Side-chain changes in a minibinder against a DUF2147 protein

The target was a DUF2147 domain-containing protein from Alphaproteobacteria: MLTMLFAMAAAAQSADSVVGTWHSPVKNGIIDIQKCGSSLCGTLQSGDDIKANPAAKDVNNKDEAQRGRQLKGIQMLSGFSWDGSAWSGGKVYNPSDGGTYSGKITPVDANSLKLRGCIIWPACKTDTWTRVR

The starting design was a 92-residue minibinder: QEEELEELREEFIEASYERAYRERGGGREELPPRGERKFQEKDRERFSNFPGVFFPDEIDEIFEQIKSMSPERKREVMRKFREFIRRLRRDR

Backbone model:
């Protein structure tokens, strides 16, 4: 009797579980995450500033040429690689201060993920995002 | 070197306070005198995960880790923190 290989496929959290629309408690941001090539692309779709003024601009951007762009639709997440358990090595843009931080996105369950952003190690903050859709 | 690290710690605390104050809608010219600047109870709930705001106890923990670094690594980390603080406090 050949008892082959139970596929140990996949009680593991899928790398793709981070795709979707997420709420951040930071200024009630709504971020849409999609795959883009082998990375993630995350775009800011809503938040406190956008609700107050849908035409709000990215005025704190360090690049003066980009300050005129609308906040709605900017890319906040880029450059991530899946390492087997988390999306790491990425960048997180924060329009509130114009800063770009080192990012790591860890899926927690179907409706939550953790985003870690660092100025430089060990100065890091970890935020929990909850799924909207 | 220890004195420089303490000065940097205090600057970091101050920059974090200023950042939180601005996010609540306060203007730079409206900041309280430095001796009266304290995080409010509600700041913990609002800013605990905010990337530009670190509370004094969080900064203390970070700086304890910096103290254990080699002199060369410590200098590099301190330089980058000064650059970050300068950027954070820049008026727009």
């Amino acid at each position: 009797m050949l008892t082959m290989l139970f596929a140990m496929a996949a009680a593991a959290q899928s790398a793709d579980s981070v795709v979707g629309t997420w709420h951040s408690p930071v200024k009630n941001g709504i971020i849409d995450i999609q795959k883009c090539g082998s990375s993630l692309c995350g775009t800011l779709q809503s938040g406190d500033d956008i609700k107050a003024n849908p035409a709000a601009k990215d005025v704190n951007n360090k690049d003066e040429a980009q300050r005129g762009r609308q906040l709605k639709g900017i890319q906040m997440l880029s450059g991530f690689s899946w390492d087997g358990s988390a999306w790491s090595g990425g960048k997180v843009y924060n329009p509130s201060d114009g800063g770009t931080y080192s990012g790591k996105i860890t899926p927690v369950d179907a409706n939550s993920l953790k985003l870690r952003g660092c100025i430089i190690w060990p100065a890091c903050k970890t935020d929990t995002w909850t799924r909207v859709r | 070197q220890e004195e420089e690290l303490e000065e940097l710690r205090e600057e970091f605390i101050e920059a974090s306070y200023e950042r939180a104050y601005r996010e609540r809608g306060g203007g730079r010219e409206e900041l309280p005198p430095r001796g009266e600047r304290k995080f409010q109870e509600k700041d913990r709930e609002r800013f605990s995960n905010f990337p530009g705001v670190f509370f004094p106890d969080e900064i203390d923990e970070i700086f304890e880790q910096i103290k254990s670094m080699s002199p060369e690594r410590k200098r590099e980390v301190m330089r980058k923190f000064r650059e970050f603080i300068r950027r954070l406090r820049r008026d727009r």

The site centred on target residues I119 to D127, two stretches of strand joined by a turn, with V26, K27, K62 and Y101 nearby. The binder met this surface with a long loop and helices 1, 3 and 4. All structures and binding effects described here came from computation, and none was measured. Each variant was compared with its parent, the best design up to that point.

The first variant combined E23Y in helix 1 with K80W in helix 4, and it scored far below the starting design. Binder E23 had formed a salt bridge with target K27, while binder K80 had rested against target I120. The variant could not be placed reliably on the target. Losing the charge pair or crowding I120 with tryptophan could each have been responsible.

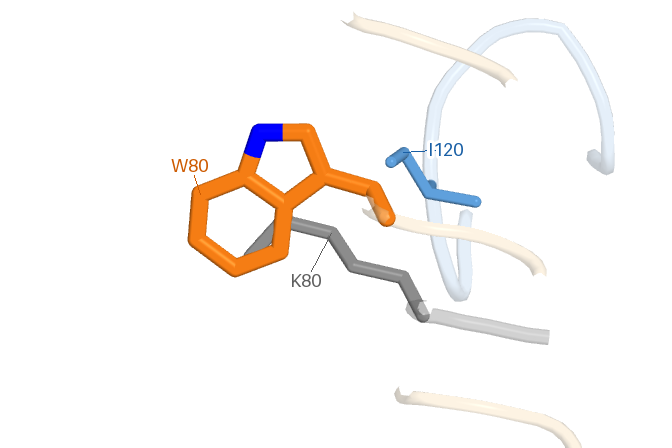
K80W beside target I120, with the old side chain in gray, the new one in orange and the target in blue. The close-ups each come from a single predicted structure, whose polar contacts are dashed; some don't hold up in repeat predictions, and the text doesn't count them.

Pairing F55N in the loop with E58R in helix 3 left the design far behind in the prediction. Binder F55 had only grazed target K125, but E58 had made a salt bridge with it. No dependable binding arrangement emerged. Arginine would put a positive charge opposite that lysine, a plausible cause, although this pair did not separate the two changes.

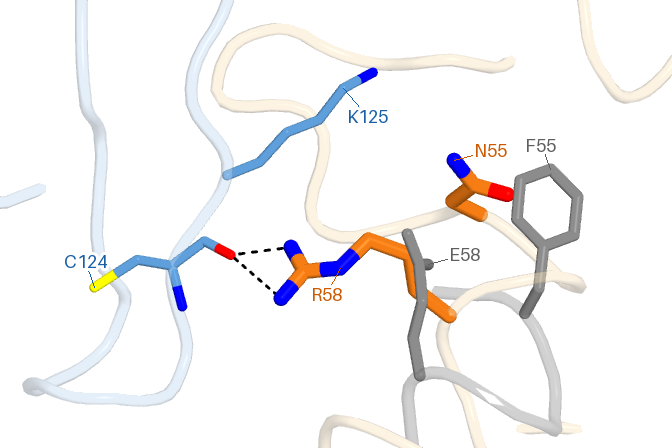
E58R and F55N with target C124 and K125.

A variant carrying R19K in helix 1 and F54Y in the loop scored below the parent. Binder R19 had hydrogen-bonded to the backbone of target S96, and binder F54 had nestled among target I119, A123, C124 and K125. The new placement was uncertain. Lysine may have lacked arginine's reach, or tyrosine's hydroxyl may have fitted poorly into a largely nonpolar patch.

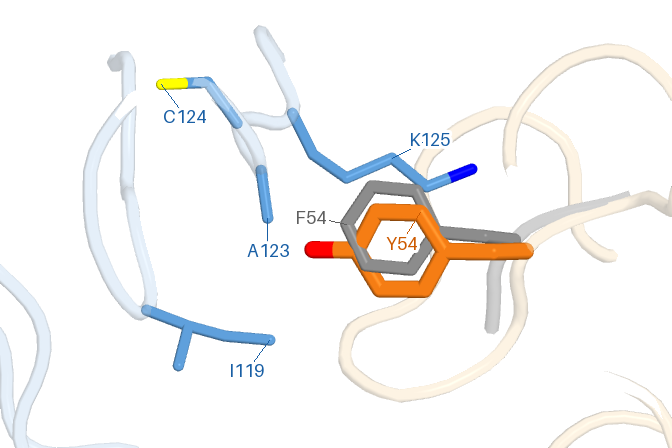
F54Y among target I119, A123, C124 and K125.

The single change R87D, in helix 4, came out ahead in the prediction. The binder's arginine had lain against target K62, bringing two positive charges together. Aspartate kept the contact with the opposite charge, so relief of repulsion was the likely benefit. Binder F12, E23 and P51 also gained packing against target I119, K27 and Y101, respectively. This variant became the parent.

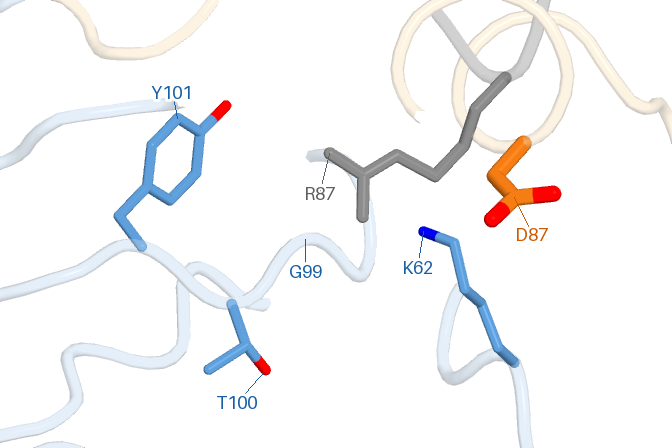
R87D with target K62, G99, T100 and Y101.

E58R, made alone in helix 3, scored far below the new parent. It removed the glutamate that had paired with target K125, and the binder no longer had a trustworthy modelled position. The charge reversal was therefore damaging without F55N, most likely because it exchanged an attraction for a repulsion in the middle of the site.

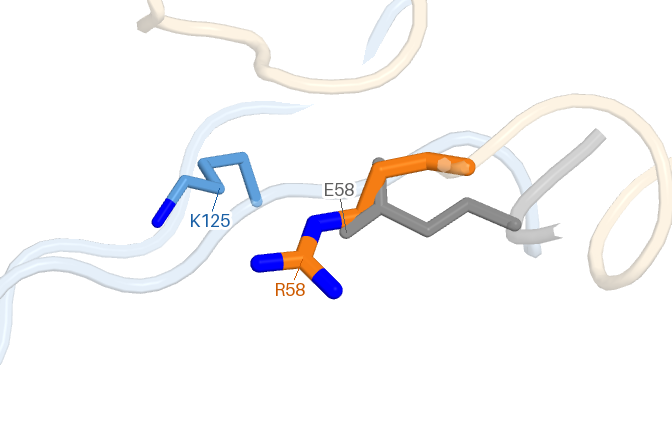
E58R beside target K125.

With F84N in helix 4, the design came out far behind. The phenylalanine had lain across target Y101 and I119. Asparagine instead touched target I120 and hydrogen-bonded to the backbone of W121, as the binder shifted and lost contacts including that of its F50 with target V26. A small amide apparently could not replace a broad hydrophobic ring, even with a new hydrogen bond.

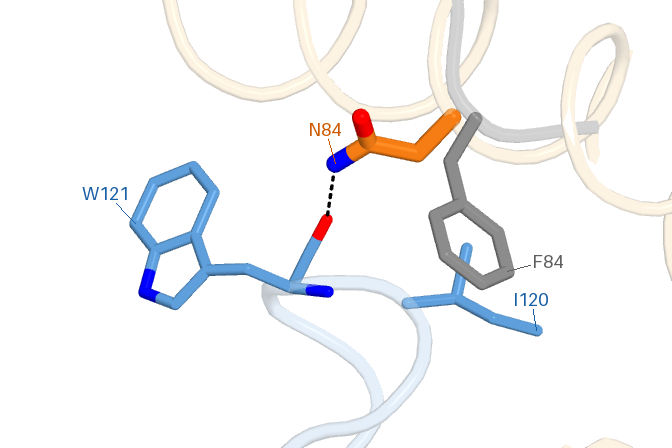
F84N with target I120 and W121, the old binder laid onto the new pose.

F54Q in the loop and I62Y in helix 3 together scored far below the parent. Binder F54 had covered the patch around target A123, and binder I62 had met target P122 and A123. The variant gave no reliable complex to inspect. Both changes brought polar groups to neighbouring hydrophobic contacts, and either could have spoiled the fit.

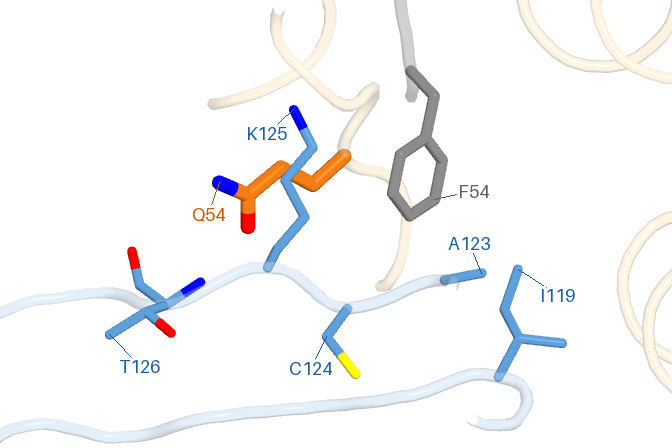
F54Q with target I119, A123, C124, K125 and T126, the variant laid onto the parent's pose.

The next variant joined V53Q in the loop to L88K in helix 4 and scored above the parent. Binder position 53 kept its hydrogen bond to target K125, a backbone bond that either residue could supply, and position 88 still only brushed target D97. Elsewhere, the backbone of binder P51 gained a hydrogen bond to target Y101, binder R92 was no longer near the like charge of target R67, and binder E23 lost its packing with target K27. The first two differences may have helped, but contacts at the changed positions did not explain the gain. Both changes were carried forward.

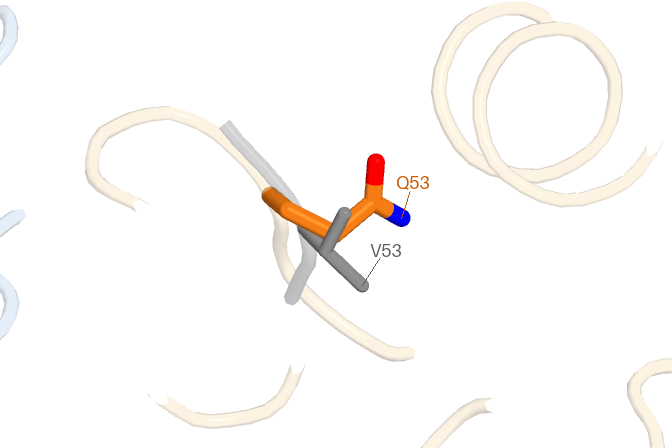
V53Q, with no target residue near enough to be drawn.

Two changes in loop regions, F54E and D91E, put the design far behind in the prediction. Binder F54 had pressed against target A123, C124 and K125, whereas binder D91 had hardly reached target R67. No convincing placement was found. Exchanging a well-packed ring for a charge seemed the likelier cause, since D91E merely lengthened a peripheral acid, but neither change was tested alone.

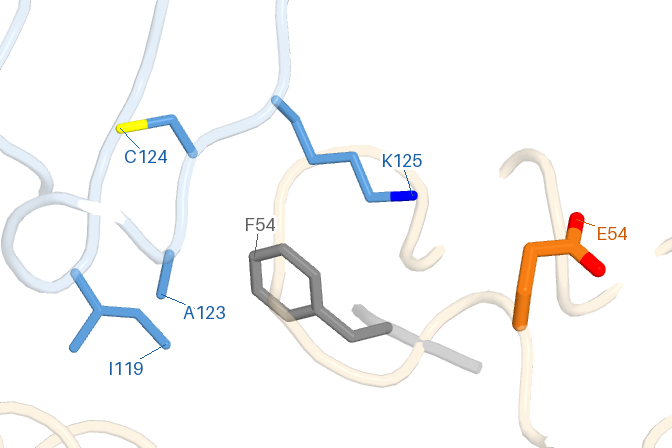
F54E with target I119, A123, C124 and K125, the variant laid onto the parent's pose.

F81L and K88L, both in helix 4, came out ahead. Binder F81 had contacted target I119, I120 and A123, and leucine retained only I119. K88L restored the binder's original leucine and gave up a marginal contact with target D97. The smaller residue at 81 may have let the helix settle more comfortably, though the contacts offered no clear explanation. The parent now differed from the start by V53Q, F81L and R87D.

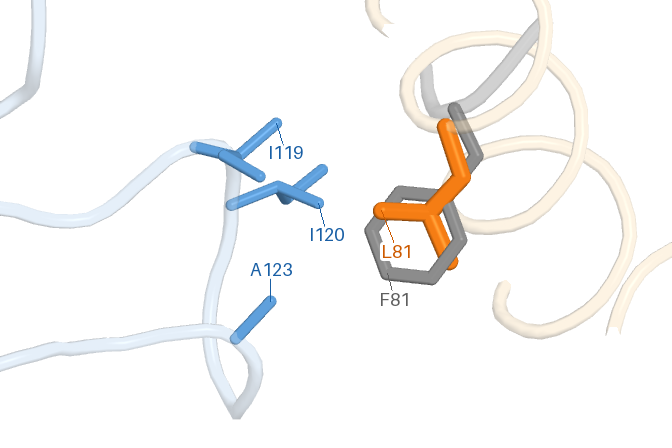
F81L beside target I119, I120 and A123.

Combining F12I in helix 1 with F50D in the loop gave a variant that scored below the parent. Binder position 12 lost a faint contact with target I119. At position 50, the ring's packing against target V26 and K27 gave way to a hydrogen bond with target N94, with the aspartate close to target D97. Lost packing and repulsion between the acids probably outweighed that bond and the contacts gained elsewhere.

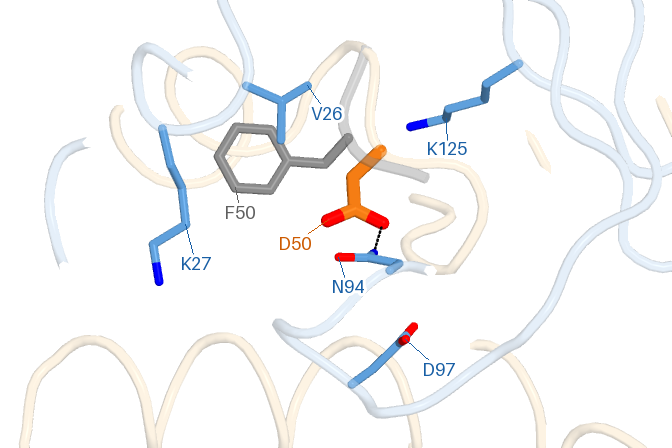
F50D with target V26, K27, N94, D97 and K125.

The loop changes G52S and F54L came out far behind the parent. Binder G52 had skimmed target Y101 and K125, while serine made no lasting contact. The binder sat differently, with its L54 against target P122 and A123 and without the former contacts to I119, C124 and K125. Leucine may have filled the ring's space poorly, or the loop may have needed glycine's backbone freedom.

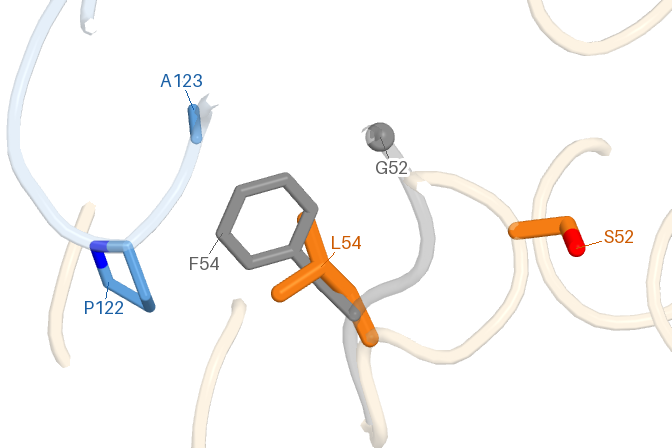
F54L and G52S with target P122 and A123, the old binder laid onto the new pose.

When R19H in helix 1 was paired with F50Y in the loop, the design scored below the parent. In that parent, binder R19 formed a salt bridge with target D97, whereas the shorter, mostly neutral histidine found no regular partner. Tyrosine kept the contact with target V26 but not K27. Hydrogen bonds from binder S48 and N49 to target K125 and D127 also disappeared, suggesting that one or both changes had unsettled the loop.

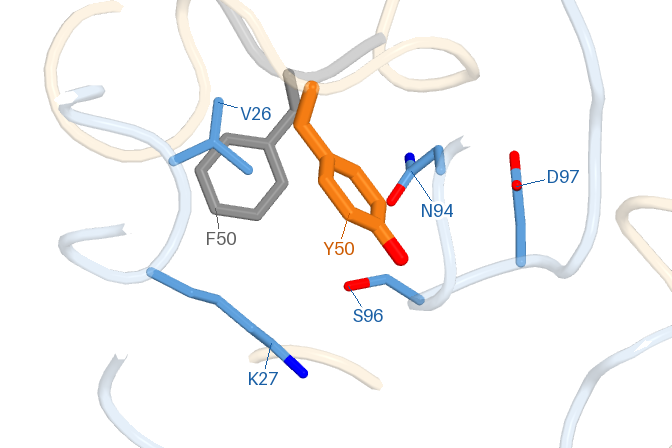
F50Y with target V26, K27, N94, S96 and D97.

On its own, the loop change F50V fell far behind in the prediction. Valine made no consistent contact where phenylalanine had covered target V26 and K27. Binder S48 and N49 again lost their hydrogen bonds, and binder P51 now met target K27 and S96. Hydrophobic character alone was evidently insufficient, and the ring's reach probably helped to hold the neighbouring loop residues in place.

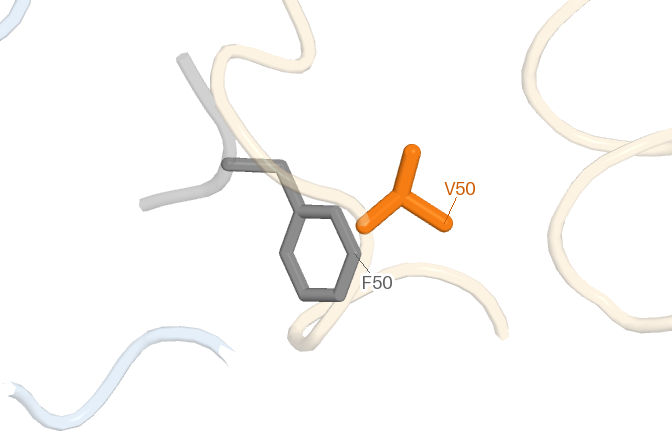
F50V, the old binder laid onto the new pose, with no target residue near enough to be drawn.

A variant with I62F in helix 3 and D87E in helix 4 scored below the parent. Phenylalanine touched the same target residues as isoleucine, P122 and A123. Binder D87 by now made a salt bridge with target K62, but glutamate scarcely contacted that lysine, and binder F50 lost its packing with target K27. The longer acid may have had unsuitable geometry despite its unchanged charge, although extra bulk at 62 could also have contributed.

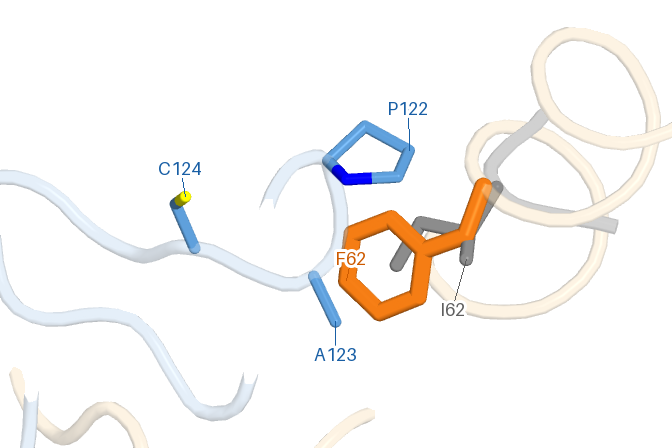
I62F beside target P122, A123 and C124.

I62M in helix 3, together with V77A in helix 4, came out far behind. The binder adopted a different orientation, with methionine against target I120, W121 and P122 where isoleucine had met P122 and A123. Alanine only grazed target I120, on which valine had rested. A more flexible side chain at 62, a smaller one at 77, or both may have loosened the fit around the target's turn.

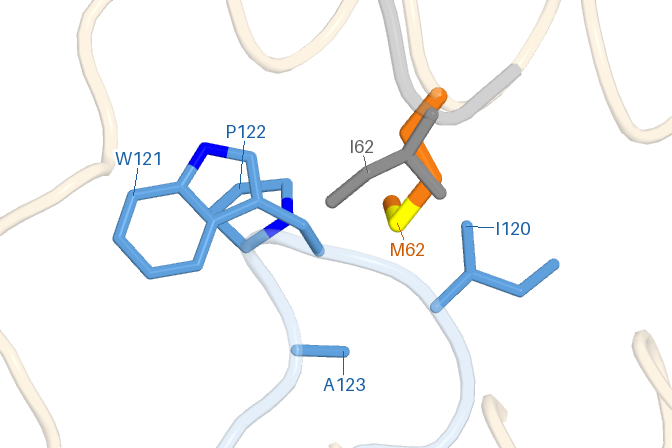
I62M with target I120, W121, P122 and A123, the old binder laid onto the new pose.

The best design overall carried V53Q, F81L and R87D, and it scored far above the start, with a confidently predicted interface. Its sequence was: QEEELEELREEFIEASYERAYRERGGGREELPPRGERKFQEKDRERFSNFPGQFFPDEIDEIFEQIKSMSPERKREVMRKLREFIRDLRRDR

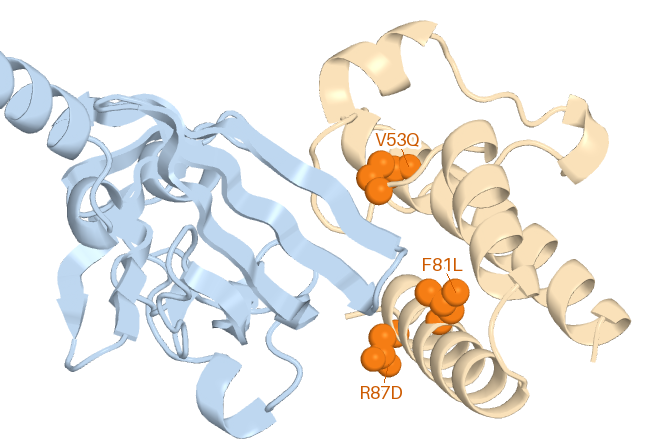
The final complex, with the target in pale blue, the binder in pale orange and side chains that differ from the start as orange spheres.

Taken together, the predictions favored a hydrophobic interface built on three binder phenylalanines: F50 against target V26 and K27, F54 against target I119 and A123 to K125, and F84 against target Y101 and I119. Single changes supported the importance of F50 and F84. Every replacement of F54 also fell behind, though always alongside another change. Aliphatic side chains suited the surface from target I119 to A123, where the best binder had I62, V77 and L81, the last introduced as part of a pair.

Around this core, the predictions favored complementary charges: binder E58 opposite target K125, D87 opposite target K62 and, less certainly, R19 opposite target D97. They also favored a loop that kept its hydrogen bonds, from the backbone of binder S48 and Q53 to target K125 and from binder N49 to target D127. The things to avoid were like charges facing each other, small or polar replacements for the three rings, and the assumption that a similar residue would do, since variants with tyrosine at 50 or 54, or glutamate at 87, all scored below their parents.